# Mutating a nanobody against LptC

The target is LptC, the periplasmic protein of the lipopolysaccharide export ABC transporter, from a marine metagenome; the sequence may cover only one domain. Structures and effects on binding are all computed, and none has been measured.

Target sequence: MTNEGLVRAIVHSGYLKKFQQKNFIFLEDSVTVDFFDHSEIHTTHLTSNSAEINEKSNFMRAIQSVVVKSDSGITLFTDTLSWDHSKQRIFTDDSVQVVTEKQDTLYGVGFESDMEMKYWKILKPSGVTDRMINE

Starting nanobody: EVQLVESGGGLVQTGGSLRLSCTASGSISSFNTIGWYRQVPGTQYELVAGILGYSIIFYEDSVKGRFTISRDNAKNTLYLQMNSLKPEDTGMYYCAGLEKVTEENSWGQGTQVTVSS

Computed backbone of the complex, before any changes:
């Protein structure tokens, strides 16, 4: 027995609700999402406090305390993050923090990437990590 | 109006397995969203597992790792494989979905699942 169609995302939450007159499913009480490429290979793990999914377009928005860990080695922190399957893009206009594979921490406003977060950029990058300097 | 008919419920022991089936009278691919809801008497309906289009699968946290939703468009059937069943899984299980064209919800009559200690 097979699922007819290619699985691109598996979503879990503590509470899911759907309104009949809307194209959205709302996910609350801690959300996790695992994304898969066209070969059903895992690419990315996302957590947030809540999310919404457009039922017709496969557009997803993760909301509050968004953390994304890509299998390519970066970790993104932000307030909201949009996943647009039709444009094959992950993006936000919010403030971001990116921890790179080499453990550098980058800050800025705005982020975009491909679906696997292999090719990514911070739209308005800022300086290095603010830290108190001892001595 | 596509009709949905559930089967496969029953009584099982804790740790057991059941496979629920939901057969559509027309094309099951006519649904934008289709899934399994459950109700314990005296409670509201909760979405247990669902499929949006062909590519997004949802699960409630309480069934994570134990339940698997799938569908077979050639047989016009939606399945729920339920493993490692617990008494908390007891309830009436309904197949329900939102049709693409009419934007109407279709609900089956339900099938009872009872998990004994």
């Amino acid at each position: 027995m097979t699922n007819e169609g290619l699985v691109r995302a598996i979503v879990h939450s503590g509470y899911l609700k759907k309104f009949q007159q809307k194209n959205f499913i709302f996910l609350e009480d801690s959300v996790t999402v695992d994304f898969f490429d066209h070969s059903e290979i895992h690419t990315t793990h996302l957590t947030s406090n809540s999310a919404e999914i457009n039922e017709k377009s496969n557009f997803m928005r993760a909301i509050q305390s968004v953390v994304v860990k890509s299998d390519s080695g970066i970790t993104l922190f932000t307030d909201t993050l949009s996943w647009d399957h039709s444009k094959q893009r992950i993006f936000t206009d919010d403030s971001v923090q990116v921890v790179t594979e080499k453990q550098d921490t980058l800050y800025g406003v705005g982020f975009e990437s491909d679906m696997e977060m292999k090719y990514w950029k911070i739209l308005k990058p800022s300086g290095v990590t603010d830290r108190m300097i001892n001595e | 109006e596509v009709q949905l008919v559930e089967s496969g419920g029953g009584l099982v022991q804790t740790g057991g397995s059941l496979r629920l089936s939901c057969t559509a009278s027309g094309s099951i691919s006519s649904f934008n969203t289709i899934g399994w809801y459950r109700q314990v008497p005296g409670t509201q309906y909760e979405l247990v597992a669902g499929i949006l289009g062909y590519s997004i699968i949802f699960y409630e946290d309480s069934v994570k790792g134990r339940f698997t939703i799938s569908r077979d468009n050639a047989k016009n059937t939606l399945y729920l494989q339920m493993n490692s069943l617990k008494p908390e899984d007891t309830g009436m299980y309904y197949c329900a979905g939102l049709e693409k064209v009419t934007e109407e919800n279709s609900w089956g009559q339900g099938t009872q699942v009872t998990v004994s200690s």

Residues are numbered sequentially along each chain, not by an antibody scheme. The starting nanobody lays CDR2 alongside a target strand: the backbones of binder Ser55, Ile57, Tyr59 and framework Asp61 hydrogen-bond to the target from Arg8 to Ser13. Binder Phe58 rests against target Val11, Leu16, Ile25 and Ile53. At a neighboring target loop, Glu55 accepts a hydrogen bond from CDR1 Thr33, and Lys56 forms a salt bridge with CDR3 Glu103. Each trial adds a mutation to the running best, initially this design.

1. Once N32G is introduced in CDR1, the predicted interaction weakens. Asn32 only brushes target Glu55 and Lys56, while glycine keeps no lasting contact. New packing elsewhere does not compensate, perhaps because glycine makes the loop more flexible.

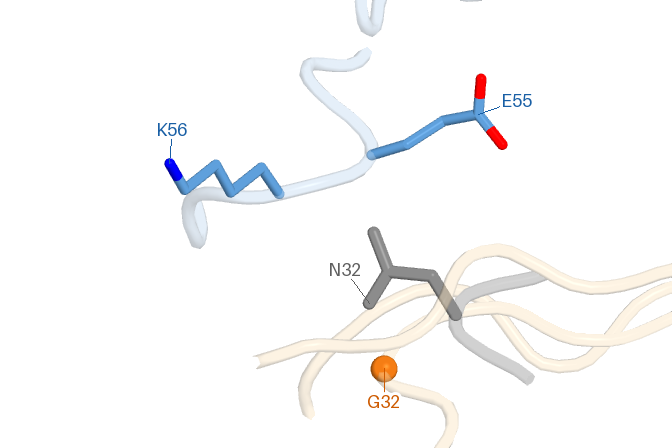
N32G beside target Glu55 and Lys56, with the old side chain in gray, the new in orange and target residues in blue. Dashes in these pictures mark polar contacts in a single prediction; the description keeps to bonds found in a majority of the models.

2. With N105S in CDR3, the predicted affinity falls. Asn105 grazes target Lys18 and Gln20, and the shorter serine loses even that. The amide's reach may matter more than such light contact suggests. Asn105 stays.

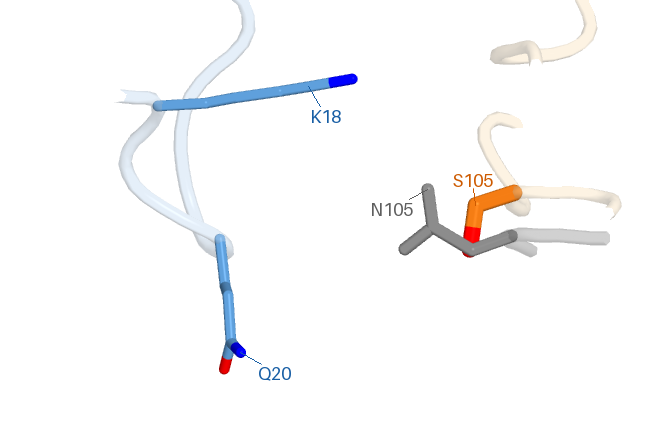
N105S near target Lys18 and Gln20.

3. The CDR2 mutation Y54D is predicted to come out ahead of the running best. Tyr54 lightly touches target Glu4, Gly5 and Leu6; aspartate is just as peripheral, near Asn3, Gly5 and Leu6. Binder Asn32 gains a hydrogen bond to target Asn58, so the benefit may be indirect. Y54D is carried forward.

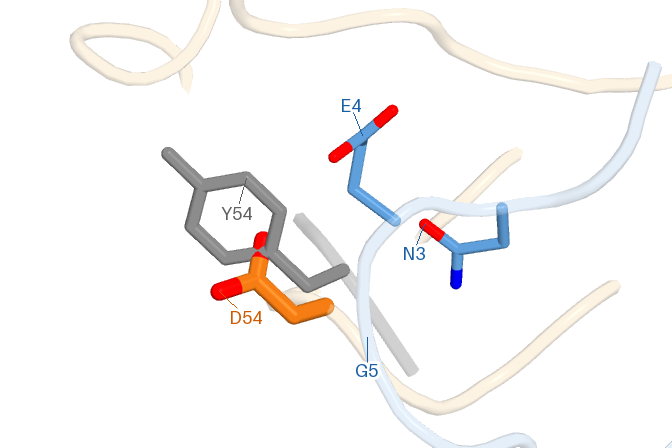
Y54D beside target Asn3, Glu4 and Gly5.

4. Once T33Y is made in CDR1, the modelled interaction weakens. Thr33 both packs against target Glu55 and hydrogen-bonds to it. Tyrosine reaches target Ile25 instead, apparently a poor exchange for a short, well-placed hydroxyl.

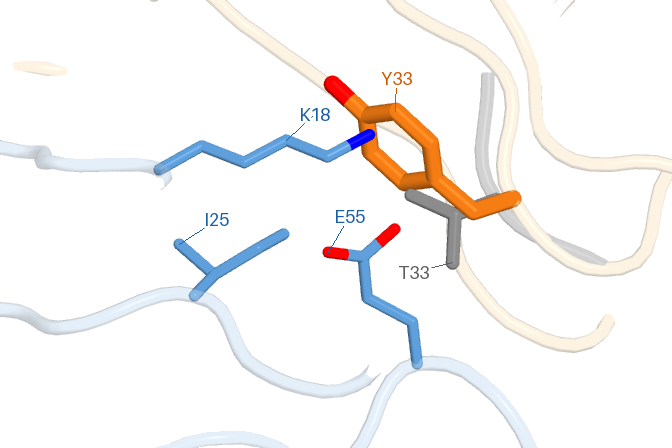
T33Y with target Lys18, Ile25 and Glu55.

5. With S55N in CDR2, the expected affinity holds steady. Asparagine preserves serine's backbone bonds to target Arg8 and Ala9 and its packing against Arg8. It adds a hydrogen bond to target His85 without evident benefit, and Ser55 is retained.

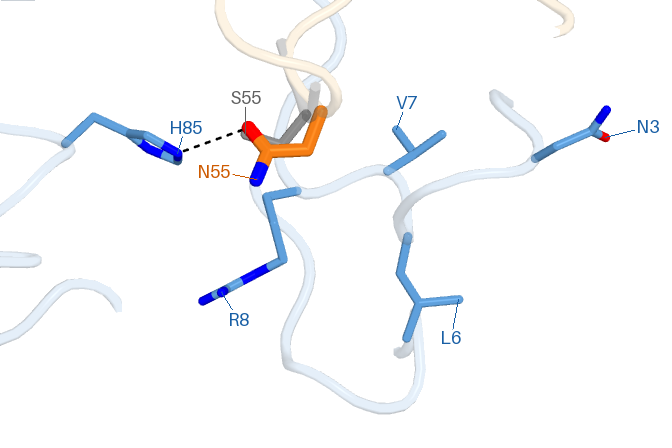
S55N among target Asn3, Leu6, Val7, Arg8 and His85.

6. The CDR2 variant Y59I should rank level with the running best. Isoleucine still lies against target His12 and pairs with the Val11 backbone, though the backbone bond to Ser13 is lost. Binder Trp107 gains contacts with target Lys18 and Gln20, which may offset this. Tyr59 stays, although its ring appears dispensable.

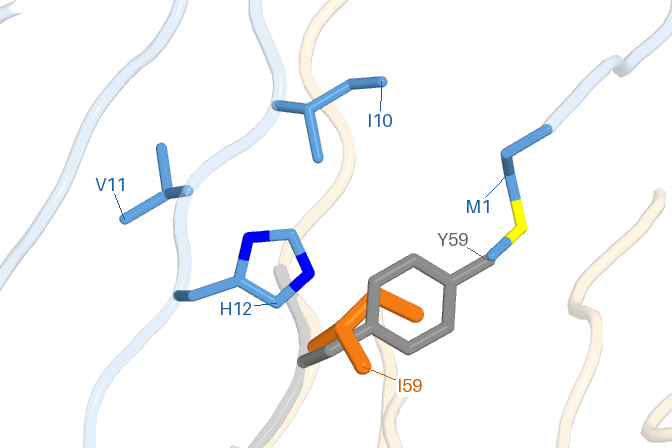
Y59I with target Met1, Ile10, Val11 and His12.

7. Once F58Y is introduced in CDR2, the computed interaction weakens. Phe58 sits against target Val11, Leu16 and Ile53. Tyrosine leaves Ile53, extends to His12, Ser13 and Leu27, and hydrogen-bonds to Ser13. Meanwhile binder Asn32, Tyr37 and Leu47 lose their respective contacts with target Asn58, Lys18 and Ile25. A larger, more polar side chain seems to fit this hydrophobic patch at its neighbors' expense.

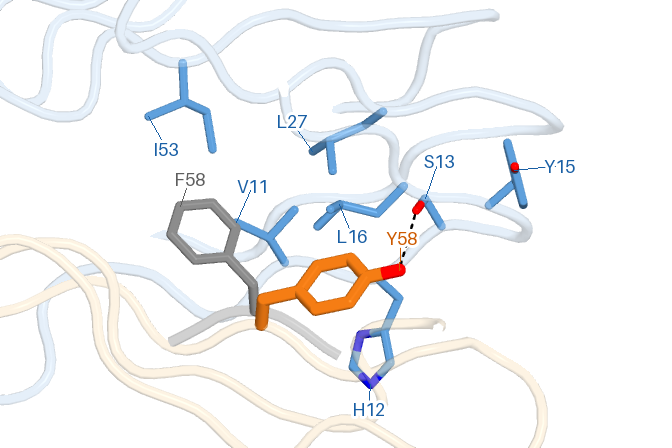
F58Y among target Val11, His12, Ser13, Leu16, Leu27 and Ile53.

8. With I57L in CDR2, the predicted affinity rises. Both isomers rest on target Val7 and make backbone bonds to Ala9 and Val11, so the contacts do not explain the gain. Moving the side-chain branch away from the backbone may ease the fit. The running best becomes Y54D/I57L.

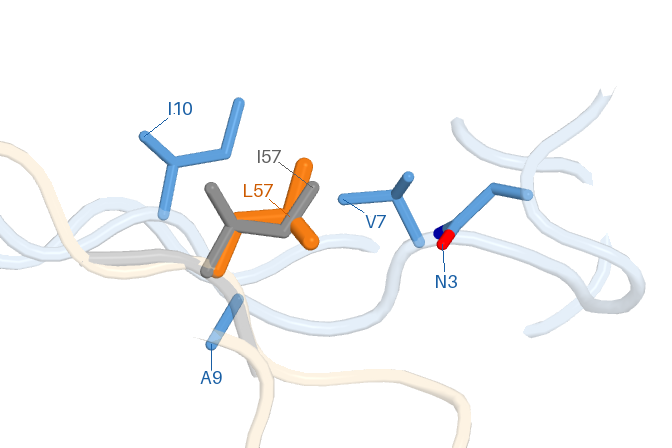
I57L beside target Asn3, Val7, Ala9 and Ile10.

9. The CDR2 variant I56Q is predicted to fall far behind the running best. Ile56 nestles among target Ala9, Met60, Trp83 and His85, whereas the glutamine variant cannot be placed on the target with confidence. Its contacts are therefore unknown, but burying a polar amide in this largely hydrophobic pocket would probably be costly.

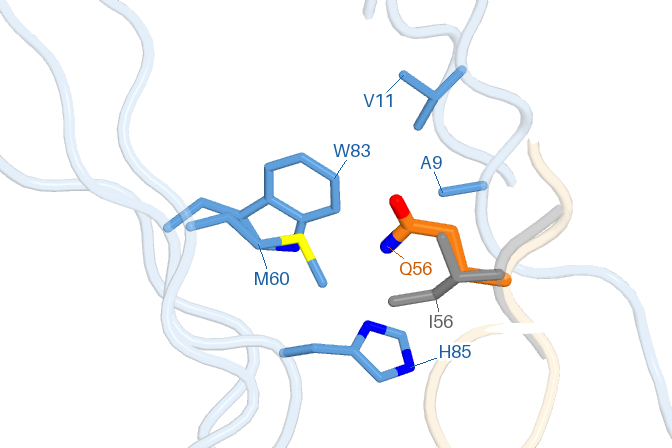
I56Q laid onto the earlier design's pose, with target Ala9, Val11, Met60, Trp83 and His85.

10. Once F58L is made in CDR2, the modelled interaction strengthens. Leucine keeps phenylalanine's contacts with target Val11 and Ile53 but gives up Leu16. Binder Gln44 also loses a hydrogen bond to target Tyr15, and binder Asn73 leaves target Glu4. Taken with the tyrosine result, this suggests that a compact nonpolar fit matters more here than breadth of contact. The running best becomes Y54D/I57L/F58L.

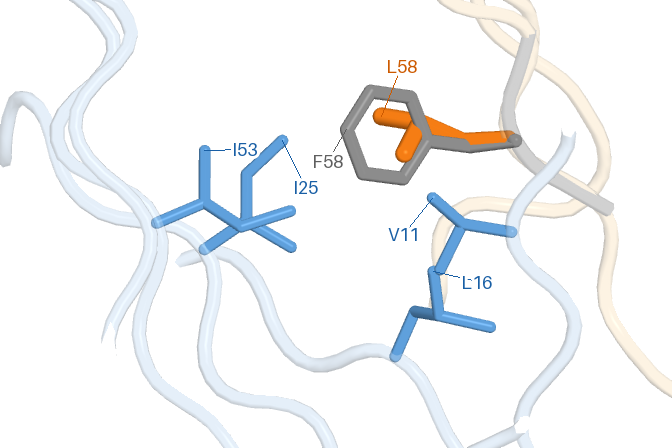
F58L with target Val11, Leu16, Ile25 and Ile53.

11. With L98M in CDR3, the computed affinity is essentially unchanged. Methionine, a hydrophobic residue of similar size, covers the same target Asn23, Glu55 and Lys56 as leucine. Added contacts, from binder Leu52 to target Ile53 and binder Glu103 to target Asn23, bring no clear advantage. Leu98 remains.

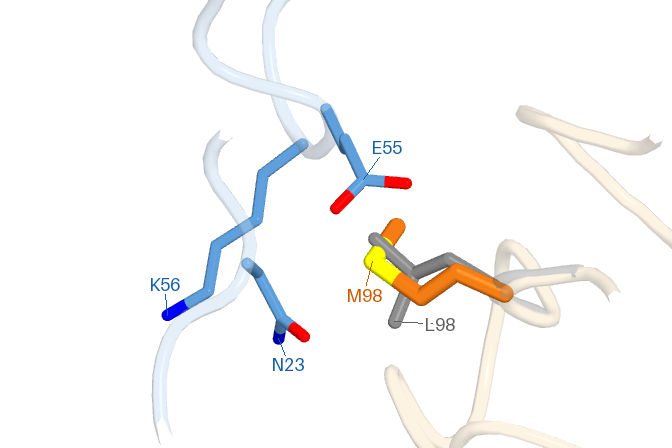
L98M against target Asn23, Glu55 and Lys56.

12. The CDR1 variant T33K is expected to rank behind the running best. In place of threonine's hydrogen bond, lysine forms a salt bridge with target Glu55, and it also reaches Ile25 and the backbones of Phe19 and Gln21. However, the pose shifts. Binder Asn32 gains a new bond to target Glu55 but loses those to its backbone and to Asn58, and binder Tyr37 leaves target Lys18. Accommodating the long side chain seems to cost more than the charge pair returns.

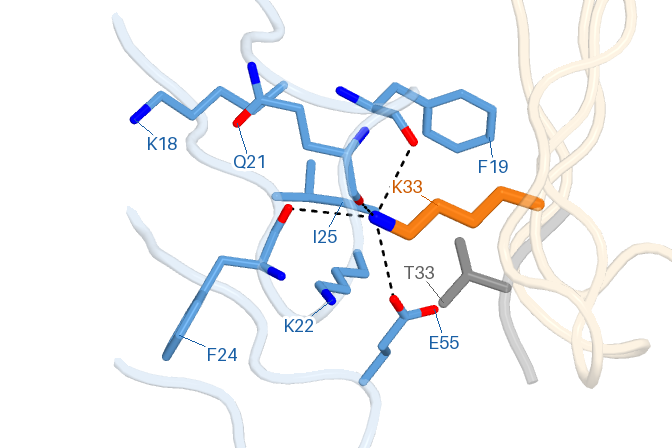
T33K among target Lys18, Phe19, Gln21, Ile25 and Glu55.

13. Once L52F is introduced in CDR2, the predicted interaction stays about the same. Leu52 lies against target Glu55 and Asn58. The ring extends this to Ile53 and Asn54, and the backbone of binder Gly53 bonds to target His85. The site appears to have room for bulk without rewarding it, and Leu52 is kept.

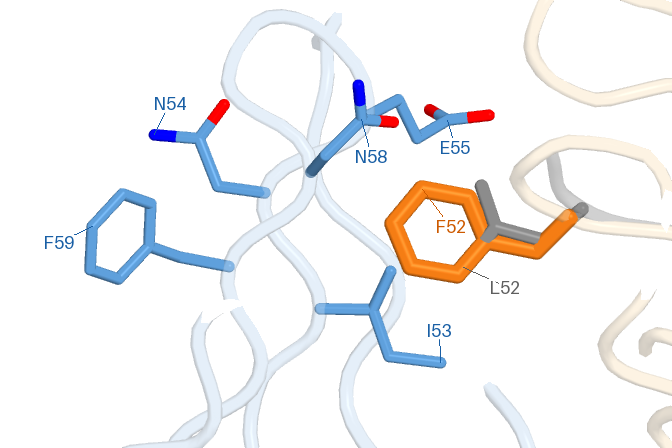
L52F with target Ile53, Asn54, Glu55, Asn58 and Phe59.

14. With S55T in CDR2, the modelled affinity holds steady. Ser55 by now hydrogen-bonds to target His85 as well as pairing with Arg8 and Ala9. Threonine preserves all this and also touches target Leu6. Like asparagine, it suggests that the backbone does most of the work here. Ser55 stays.

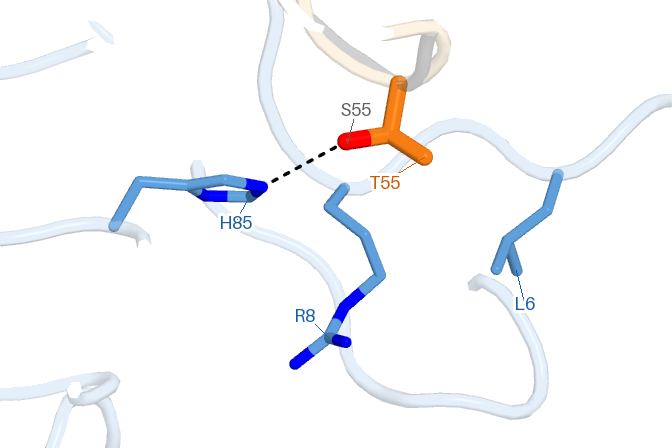
S55T beside target Leu6, Arg8 and His85.

15. The CDR1 variant T33D is predicted to trail the running best. Aspartate still lies against target Glu55, but threonine's hydrogen bond gives way to a close approach of negative charges, which probably repel. Thr33 is retained.

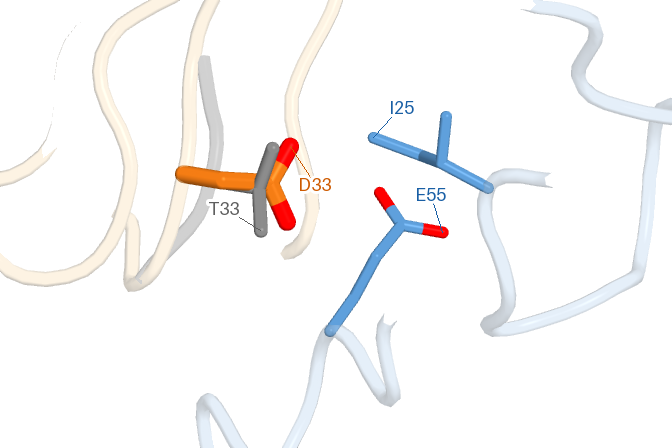
T33D near target Ile25 and Glu55.

16. Once L57Y is made in CDR2, the computed interaction is little altered. Tyrosine keeps the backbone pairing and the contact with target Val7, but loses leucine's contact with Ile10. Binder Leu58 gains target Leu16, while binder Asp61 loses a bond to the target Ser13 backbone. These changes may cancel, and Leu57 remains.

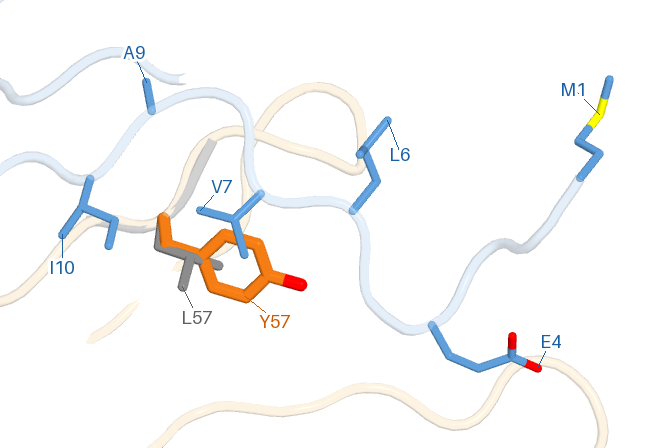
L57Y with target Met1, Glu4, Leu6, Val7, Ala9 and Ile10.

17. With Y59L in CDR2, the expected affinity is about the same. Leucine reproduces tyrosine's backbone bonds to target Val11 and Ser13 and its packing against His12, so an aliphatic side chain again seems sufficient. The mutation is not adopted.

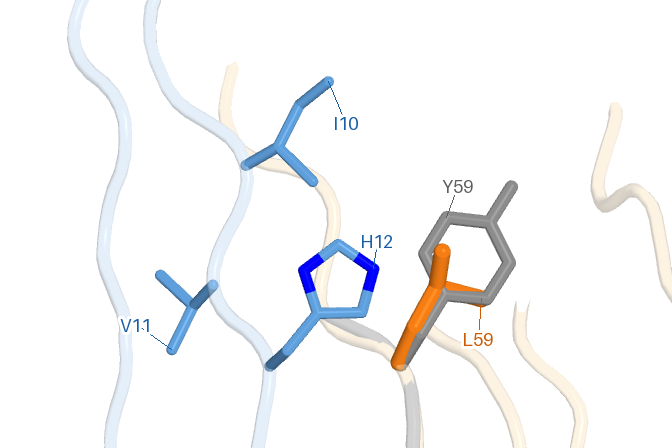
Y59L beside target Ile10, Val11 and His12.

18. The CDR2 variant Y59F should come out level with the running best. Phenylalanine keeps the backbone bonds and the contact with target His12, and adds Ile10. Binder Gln44 and Asn73 regain their contacts, while binder Leu47 leaves target Ile25. The hydroxyl appears to contribute little, and Tyr59 stays.

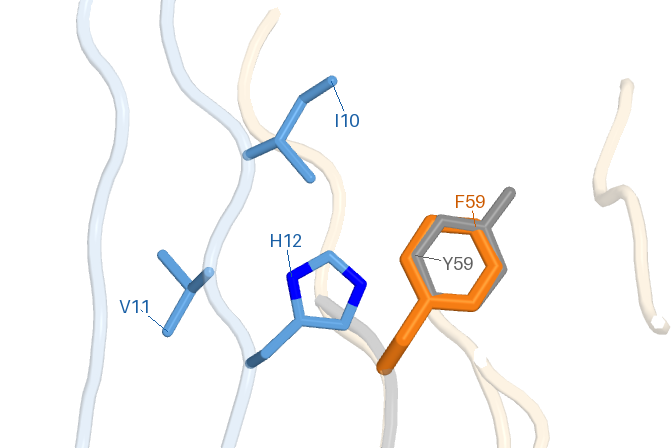
Y59F beside target Ile10, Val11 and His12.

The best design overall is Y54D/I57L/F58L. It is predicted to bind far better than the starting nanobody, with a confidently modelled interface.

Final nanobody: EVQLVESGGGLVQTGGSLRLSCTASGSISSFNTIGWYRQVPGTQYELVAGILGDSILLYEDSVKGRFTISRDNAKNTLYLQMNSLKPEDTGMYYCAGLEKVTEENSWGQGTQVTVSS

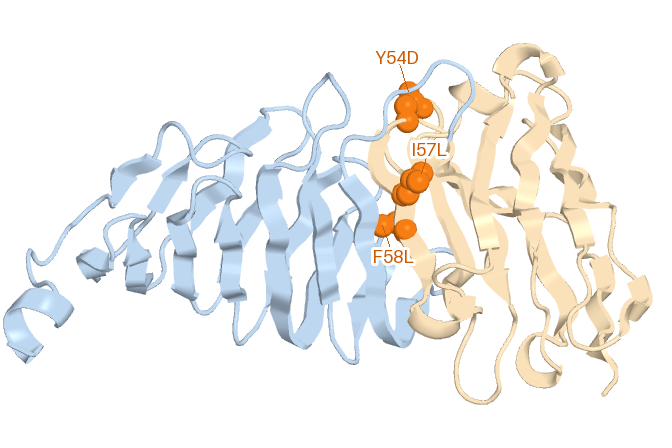
The final complex, with the target in pale blue, the binder in pale orange and the side chains that differ from the start as orange spheres.

The predictions favor a binder that pairs its backbone with the target from Arg8 to Ser13, using positions 55, 57, 59 and 61. The final model extends this pairing through framework Tyr45 and Leu47 to target Lys18 and Leu16. Along CDR2, position 56 favors hydrophobic isoleucine against target Ala9, Trp83 and His85, and position 58 favors compact leucine against target Val11 and Ile53. Leucine or tyrosine suits position 57 better than isoleucine, and aspartate suits position 54 better than tyrosine. There is more latitude at 55, which accepts small polar residues, and at 52, 59 and 98, which accept the hydrophobic replacements tried.

Beyond the strand, the predictions favor a small hydrogen-bonding threonine at 33 facing target Glu55, and asparagine at 32 and 105. The salt bridge from binder Glu103 to target Lys56 persists, though its contribution is untested. They disfavor polar glutamine at 56, aromatic rings at 58, bulk or charge at 33, and shortening either asparagine. At this site, extra contacts alone are a poor guide to predicted affinity, particularly when they disturb those already in place.